Engineer: The surface this nanobody covers is a stretch of strands and a connecting loop near the C-terminus of its target, a carboxypeptidase regulatory-like domain-containing protein from Xanthomonadaceae.

The target sequence is: MKRYAIALATAASLFAVNANAQQASGNLMGEAQAGDKIAVTSTTTGFHREITAEEAGKFSIRRLPTGTYIVDVTHADGSKEKPRQIVIQVGTTARLK

The starting binder is: DVQLVESGGGLVQPGGSLRLSCAASGRTISSDPMGWFRQAPGKEREFVVAIITEDLTLDAVSLEGRFTISRDNAKNTVYLQINSLRPEDTAVYYCASYSGPGPGFSDLEQKYEYWGQGTLVTVSS

Co-folded model of the target and the binder:
């Protein structure tokens, strides 16, 4: 009984951590120009994701782990917007203007 | 002292739209995080939407983007635009503000220092 309970708890803890990390996420949305590269980097973990907006309009980056991020936008001509800080919270969409 | 006064609530039909206002006095709110919360009968108060900076807002995913916050600094007023109203949107809507720094915005109601009295929105079937 005790040996099986310890092993089960260890395995359950590992899966629970993974499941919580996947559920503990939010979205980023904003507007972009054609050719914009939008990069997000976690200020605490270094988690990084980048997308390129092929057309002008709205962009989205979904299922970002919760935390504080720096958003970097590089335009097609190589110019860069001022970096902006955002917060991703569980079950929310952060919208950049 | 800071006061927040909500207005614009009332009876509306499903599919309609409504704009709520939150007039602030005693403090200029142009740089404060501002939020909207709601409480349906028999339920806990829940987060709806917040404005963090002029360039950053947060909204609850479960509300499917139907709720938009905006601010008019000249009137020291925050608005909640509600579109495609549904019967489950029936609730008392509260405006709230907080002035402290910190990363833990805006869906945590205990972070908010000042609250309005609420305005009732009823969506009839």
């Amino acid at each position: 009984m005790k040996r099986y309970a310890i092993a089960l708890a260890t395995a359950a803890s590992l899966f629970a951590v993974n499941a919580n990390a996947q559920q503990a996420s939010g979205n980023l949305m904003g507007e972009a120009q054609a050719g914009d590269k939008i990069a997000v980097t976690s200020t605490t973990t270094g988690f990084h994701r980048e997308i390129t907006a092929e057309e002008a309009g709205k962009f989205s980056i979904r299922r970002l782990p919760t935390g504080t991020y720096i958003v970097d936008v590089t335009h097609a001509d190589g110019s860069k917007e001022k970096p902006r800080q955002i917060v991703i919270q569980v079950g929310t969409t952060a919208r950049l203007k | 002292d800071v006061q927040l006064v909500e207005s614009g609530g009332g009876l509306v039909q499903p599919g309609g739209s409504l704009r709520l206002s939150c007039a602030a006095s005693g403090r200029t709110i142009s740089s404060d995080p501002m939020g909207w919360f709601r409480q349906a009968p028999g339920k806990e108060r829940e987060f709806v939407v917040a404005i963090i900076t002029e360039d950053l807002t947060l909204d609850a995913v479960s509300l499917e983007g139907r709720f938009t916050i905006s601010r008019d600094n000249a009137k020291n007023t925050v608005y909640l635009q509600i579109n495609s109203l549904r019967p489950e949107d029936t609730a008392v809507y509260y405006c709230a503000s907080y002035s402290g720094p910190g990363p833990g915005f805006s869906d945590l109601e205990q972070k908010y220092e000042y609250w309005g009295q609420g305005t009732l929105v009823t969506v009839s079937s």

How do they meet?

Analyst: Every structure and outcome here is computed, with no experimental confirmation. Numbering is sequential along each chain and follows no antibody scheme. The binder's Asp55, Thr57 and Asp59 in CDR2, and framework Val61, pair backbone to backbone with target Lys97, Arg95, Thr93 and Gly91. CDR3 reaches target Val87 and Gln89. Each variant is compared with the baseline, the best design so far.

Engineer: Suppose someone changes glutamate 54 to aspartate and aspartate 59 to glutamine in CDR2. Glu54 grazes target Lys97, and Asp59 forms a salt bridge with target Arg95. Is that an upgrade?

Analyst: No, a large predicted downgrade, with no reliable bound arrangement. Losing the charge opposite Arg95 may matter, but the mutations aren't separated.

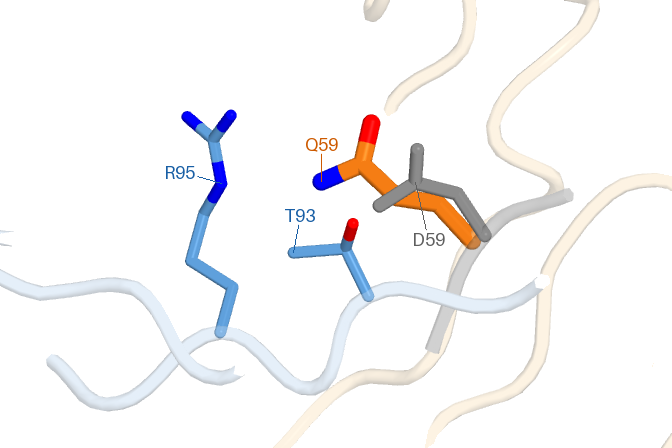
Aspartate 59 to glutamine near target Thr93 and Arg95, with the old side chain gray, the new one orange and target residues blue. In every panel, a dashed line is a polar contact in that particular model; the description keeps to bonds found in a majority of the models.

Engineer: Which way does proline 103 to tyrosine shift affinity? This CDR3 proline only brushes target Thr68 and Val87.

Analyst: Neither way; predicted affinity is about unchanged, and the baseline stays. The tyrosine finds no lasting partner, which may explain why, although binder Leu58 gains contact with target Val87, and binder Phe105 with target Gln89.

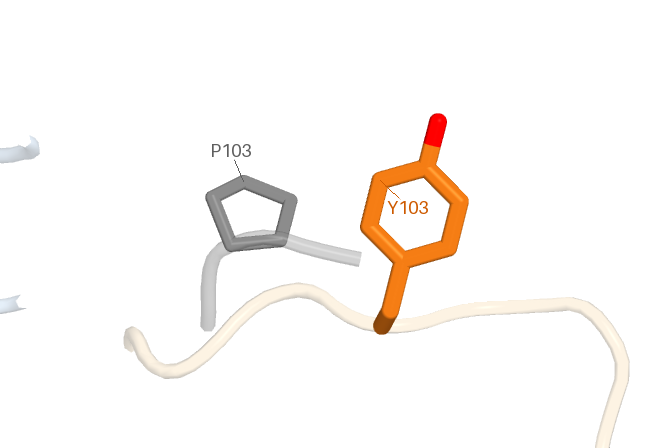
Proline 103 to tyrosine, with the old binder laid onto the new pose.

Engineer: Describe binding with glutamate 54 to glutamine and aspartate 55 to glutamine. Both original residues meet target Lys97, Asp55 through its backbone.

Analyst: It is predicted to be far weaker than the baseline's, and the binder's placement becomes uncertain. Removing neighboring negative charges beside a lysine plausibly costs electrostatic attraction.

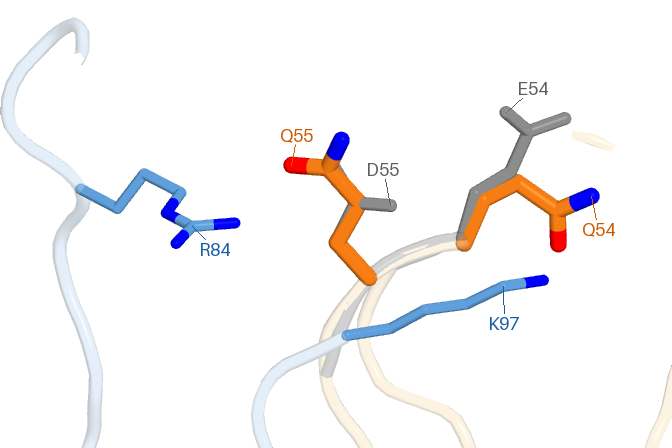
Glutamate 54 to glutamine and aspartate 55 to glutamine, near target Arg84 and Lys97.

Engineer: Take that same pair beside target Lys97. Would glutamate 54 to isoleucine with aspartate 55 to glycine be an upgrade?

Analyst: No, a steep computed downgrade, without a trustworthy pose. Both charges disappear again, and glycine may loosen the paired backbone.

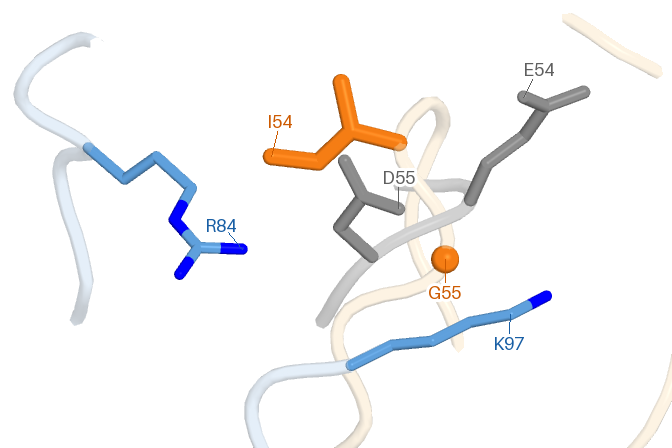
Glutamate 54 to isoleucine and aspartate 55 to glycine, laid onto the earlier pose near target Arg84 and Lys97.

Engineer: Leu56 in CDR2 rests against target Ile86 and Leu96. Predict the direction for leucine 56 to glutamate.

Analyst: Expected affinity holds about level, so leucine stays. Glu56 lies against target Ile86 and Ala94 and hydrogen-bonds to the backbone of Val87. Binder Leu58 and Phe105 also gain contact with target Gln89 and Gly67, respectively. The new bond may offset the loss of a greasy side chain.

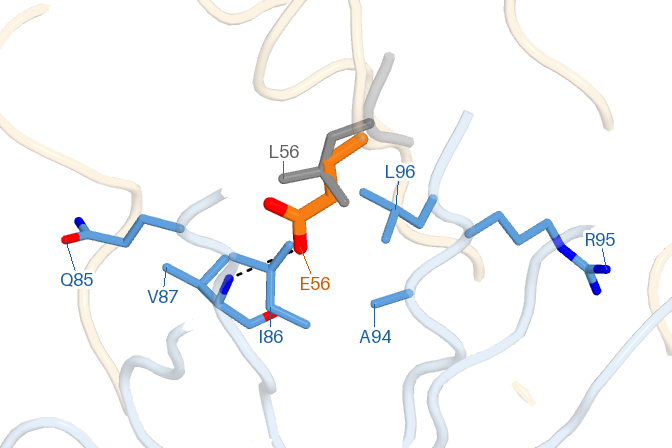
Leucine 56 to glutamate among target Ile86, Val87, Ala94 and Leu96.

Engineer: How does aspartate 59 to isoleucine compare? The aspartate pairs with target Thr93 and bridges to Arg95.

Analyst: Modelled binding is much weaker. The backbone bond survives and binder Glu64 picks up target Thr93, but the salt bridge is gone, which is the likely cost.

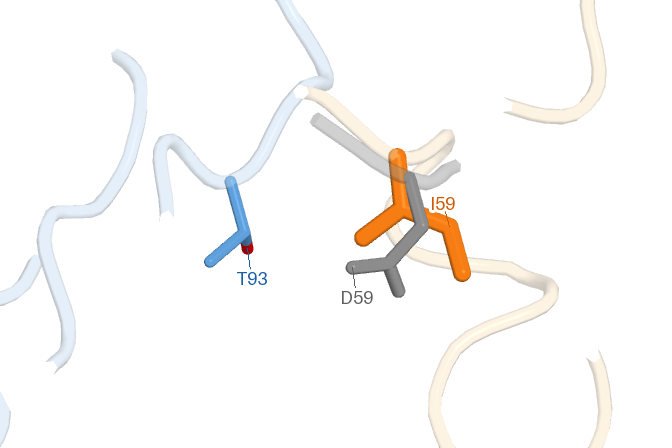
Aspartate 59 to isoleucine near target Thr93, with the old binder laid onto the new pose.

Engineer: Suppose that partner of target Arg95 goes from aspartate 59 to glycine. An upgrade?

Analyst: No, a severe predicted downgrade, and no dependable complex emerges. Glycine offers the arginine no charge and probably makes the strand floppier.

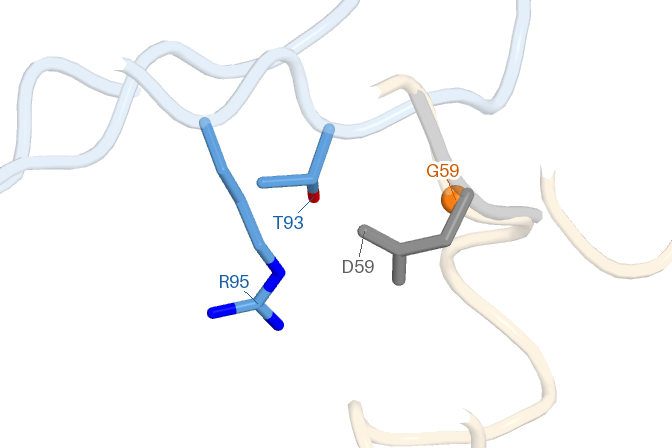
Aspartate 59 to glycine near target Thr93 and Arg95.

Engineer: Where does affinity go with proline 103 to tyrosine plus aspartate 107 to asparagine? In CDR3, Pro103 skims target Thr68 and Val87, while Asp107 skims target Gln89, Val90 and Thr92.

Analyst: Sharply downward, in the prediction. Tyr103 meets target Val87, while Asn107 rests on target Gln89 and Thr92 and bonds to Gln89 through its backbone. These contacts don't explain the drop. The tyrosine alone is neutral, so suspicion falls on Asn107 or the combination.

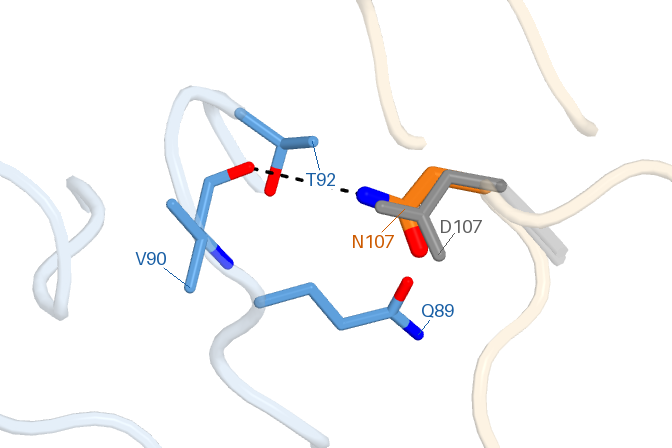
Aspartate 107 to asparagine near target Gln89, Val90 and Thr92.

Engineer: Describe the aspartate 59 to tyrosine variant, again at the bridge to target Arg95.

Analyst: It is expected to bind far more weakly than the baseline. Tyr59 keeps the backbone bond to target Thr93 and leans on Arg95, but packing apparently cannot replace charge pairing.

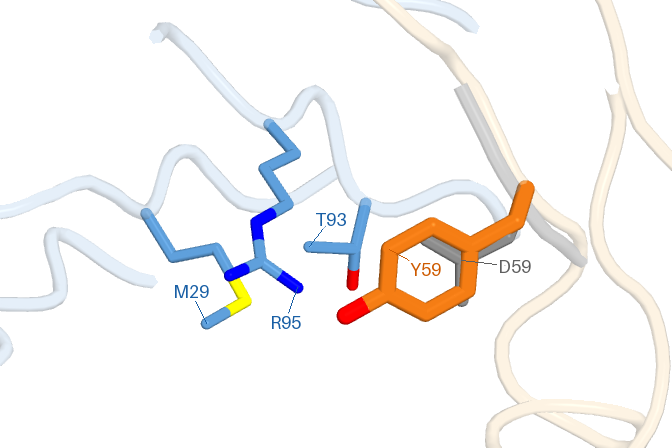
Aspartate 59 to tyrosine near target Met29, Thr93 and Arg95.

Engineer: In CDR3, Gly104 has no stable contact, while Phe105 sits against target Val87 and bonds through its backbone to Gln89. Would glycine 104 to leucine with phenylalanine 105 to arginine be an upgrade?

Analyst: Yes, a predicted upgrade, and both mutations enter the baseline. Leu104 now covers target Val87, and Arg105 only grazes Gln89. Binder Leu58 reaches both of those residues, and the backbone of binder Ser106 bonds to Gln89. The loop may seat better with leucine against the nonpolar valine, though neither mutation earns credit alone.

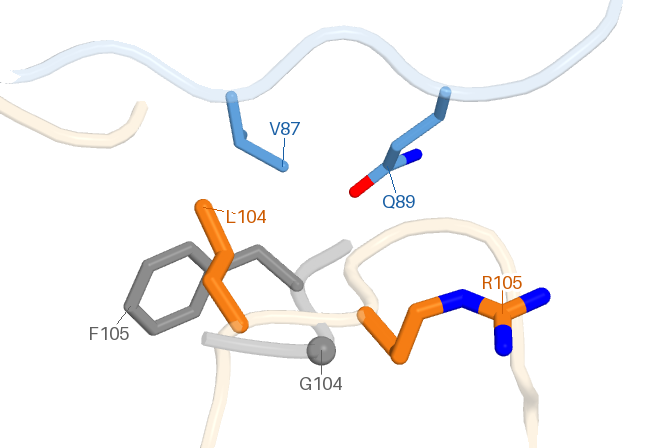
Glycine 104 to leucine and phenylalanine 105 to arginine, near target Val87 and Gln89.

Engineer: Predict the shift for aspartate 55 to tyrosine. The aspartate has a backbone bond with target Lys97.

Analyst: Upward; computed affinity rises, and Tyr55 joins the baseline. It keeps that bond, lies against target Arg84 and Leu96, and hydrogen-bonds to the backbone of target Gln85. A broad ring with a polar tip seems to suit this mixed surface, so a negative charge at 55 isn't required here.

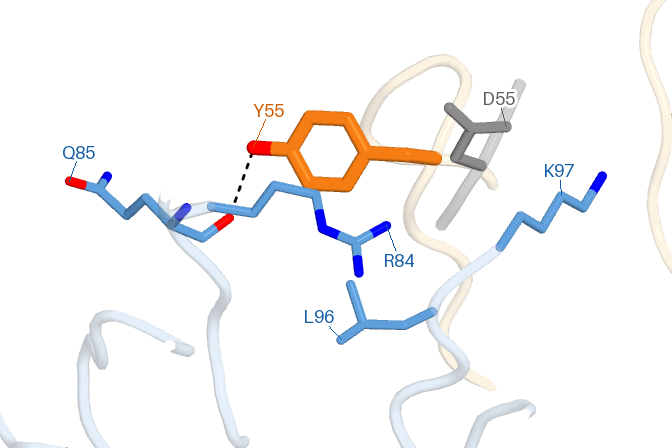
Aspartate 55 to tyrosine among target Arg84, Gln85, Leu96 and Lys97.

Engineer: How does binding compare after leucine 104 to tyrosine and arginine 105 to glycine? The leucine covers target Val87, and the arginine brushes Gln89.

Analyst: It is modelled as about equal, so the baseline stands. Tyr104 contacts target Thr68 and Val87, and binder Phe47 regains target Thr92. The Gly105 backbone bonds to target Gln89 while binder Ser106 lets go of it. The gains and losses probably cancel.

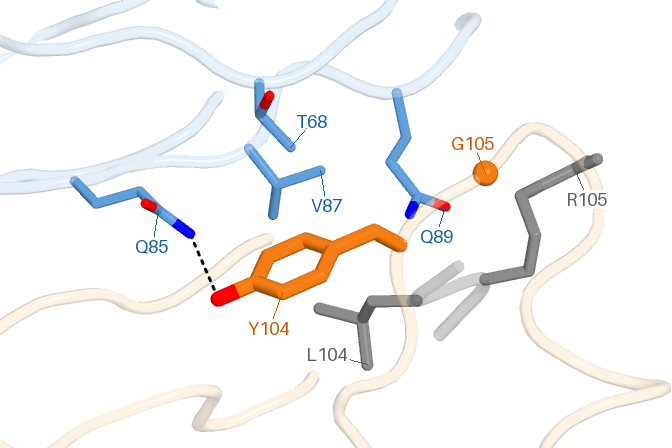
Leucine 104 to tyrosine and arginine 105 to glycine, near target Thr68, Val87 and Gln89.

Engineer: Suppose we take leucine 56 to tyrosine and arginine 105 to leucine. Leu56 now rests on target Ile86, and Arg105 is still at the edge of target Gln89. An upgrade?

Analyst: No, a predicted downgrade. Tyr56 touches target Ile86, Ala94 and Leu96 and bonds to the Val87 backbone, while Leu105 stays peripheral. However, binder Tyr55 loses target Leu96, and binder Leu58 and Leu104 lose Val87. The larger ring may displace its neighbors, though its effect isn't isolated.

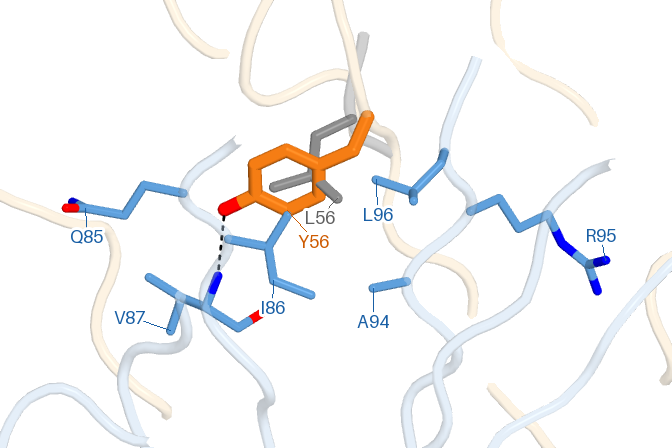
Leucine 56 to tyrosine among target Ile86, Val87, Ala94 and Leu96.

Engineer: Which direction for aspartate 59 to glutamate with aspartate 107 to histidine? Asp59 holds target Thr93 and Arg95, and Asp107 lightly touches target Gln89 and Val90.

Analyst: Downward; predicted affinity drops. Glu59 keeps the backbone bond and salt bridge and adds packing against Thr93. His107 hydrogen-bonds to target Gln89 and rests on it and Thr92. The contacts leave the loss unexplained, and either mutation could be responsible.

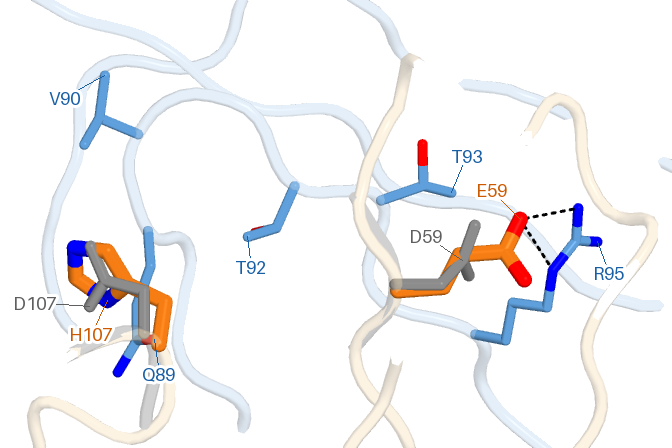
Aspartate 59 to glutamate and aspartate 107 to histidine, near target Gln89, Thr92, Thr93 and Arg95.

Engineer: Describe binding for leucine 56 to isoleucine, at the contact with target Ile86.

Analyst: It is computed to be far weaker. Ile56 meets target Leu96 instead, and binder Tyr55 loses target Arg84, Gln85 and Leu96. A new backbone bond from binder Asp107 to target Gln89 doesn't compensate. Isoleucine branches next to the backbone, which may push the adjacent tyrosine out of place.

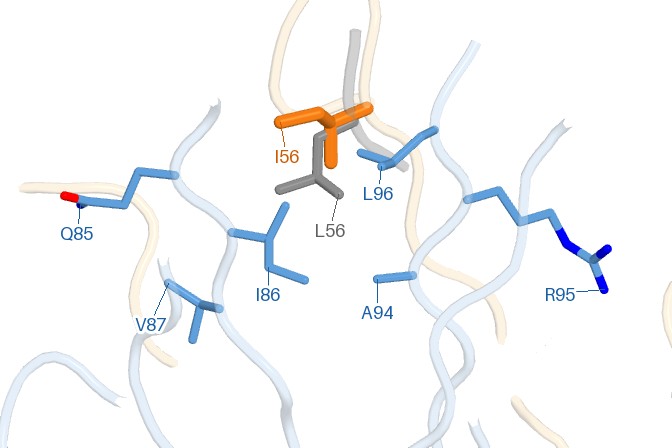
Leucine 56 to isoleucine near target Gln85, Ile86 and Leu96.

Engineer: Would leucine 56 to phenylalanine with aspartate 107 to tyrosine be an upgrade? The leucine sits on target Ile86, and the aspartate skirts target Gln89 and Val90.

Analyst: No, a modelled downgrade. Phe56 contacts target Ile86, Val87 and Ala94, and Tyr107 settles against Gln89 and Val90, but binder Leu58 loses Val87. Crowding by a ring at 56 is again plausible, though Tyr107 may contribute.

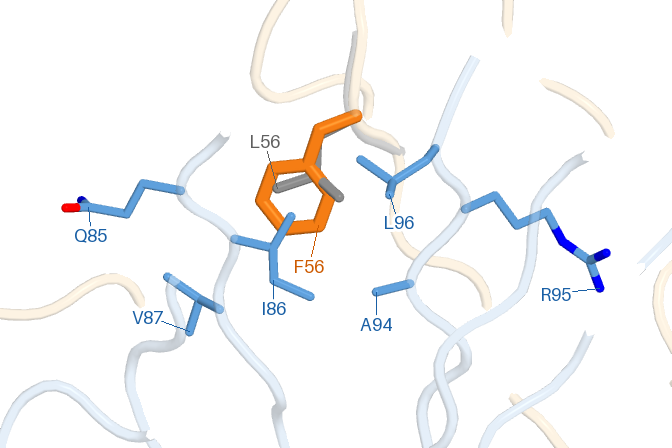
Leucine 56 to phenylalanine among target Ile86, Val87 and Ala94.

Engineer: Predict the direction for leucine 58 to valine with aspartate 59 to asparagine. Leu58 in CDR2 spans target Val87, Gln89, Thr92 and Ala94, and Asp59 bridges to target Arg95.

Analyst: Steeply downward for expected affinity. Val58 reaches only Thr92, and Asn59 keeps just the backbone bond to target Thr93, although binder Leu104 gains Gln89. Shorter reach and lost charge could both contribute.

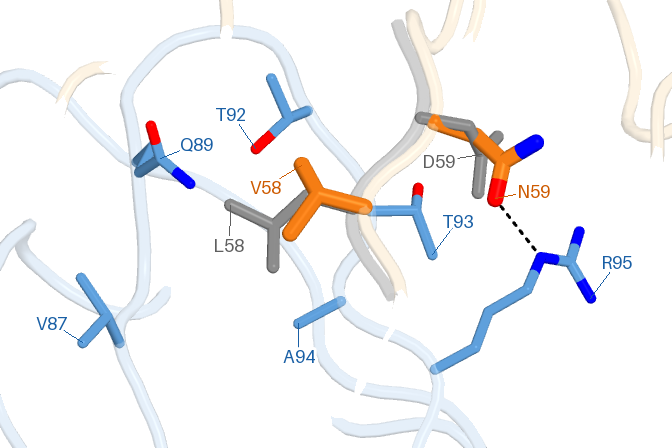
Leucine 58 to valine and aspartate 59 to asparagine, near target Val87, Thr92, Thr93 and Arg95.

Engineer: Which design comes out best overall?

Analyst: The one carrying aspartate 55 to tyrosine, glycine 104 to leucine and phenylalanine 105 to arginine. It is predicted to bind far better than the start, with a confidently modelled interface.

Its sequence is: DVQLVESGGGLVQPGGSLRLSCAASGRTISSDPMGWFRQAPGKEREFVVAIITEYLTLDAVSLEGRFTISRDNAKNTVYLQINSLRPEDTAVYYCASYSGPGPLRSDLEQKYEYWGQGTLVTVSS

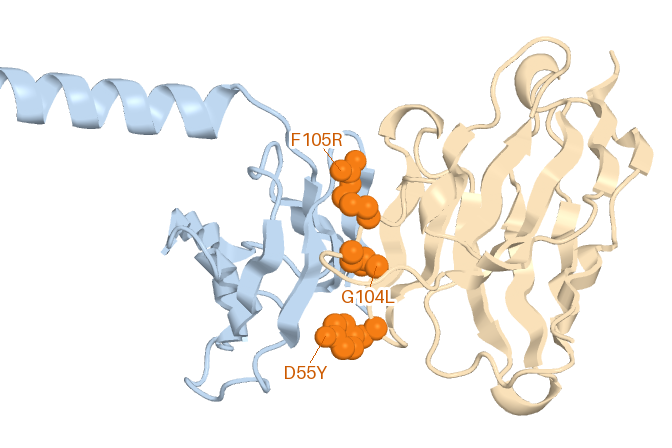
The whole final complex, with the target pale blue, the binder pale orange and side chains that differ from the start as orange spheres.

Engineer: So what does this target want from a binder?

Analyst: The predictions favor backbone pairing through binder positions 55, 57, 59 and 61. Along that strand, they favor tyrosine at 55 against target Arg84 and Leu96, leucine at 56 against target Ile86, leucine at 58 reaching from target Val87 to Ala94, and aspartate at 59 opposite target Arg95. Glutamate at 56 is tolerated in the starting design. In CDR3, they favor a bulky residue at 104 over target Val87 and a nearby backbone bond to target Gln89.

They disfavor uncharged residues at 59 and isoleucine at 56. On the weaker evidence of paired mutations, they also discourage rings at 56, shortening Leu58, and replacing the binder's Glu54 or Asp107.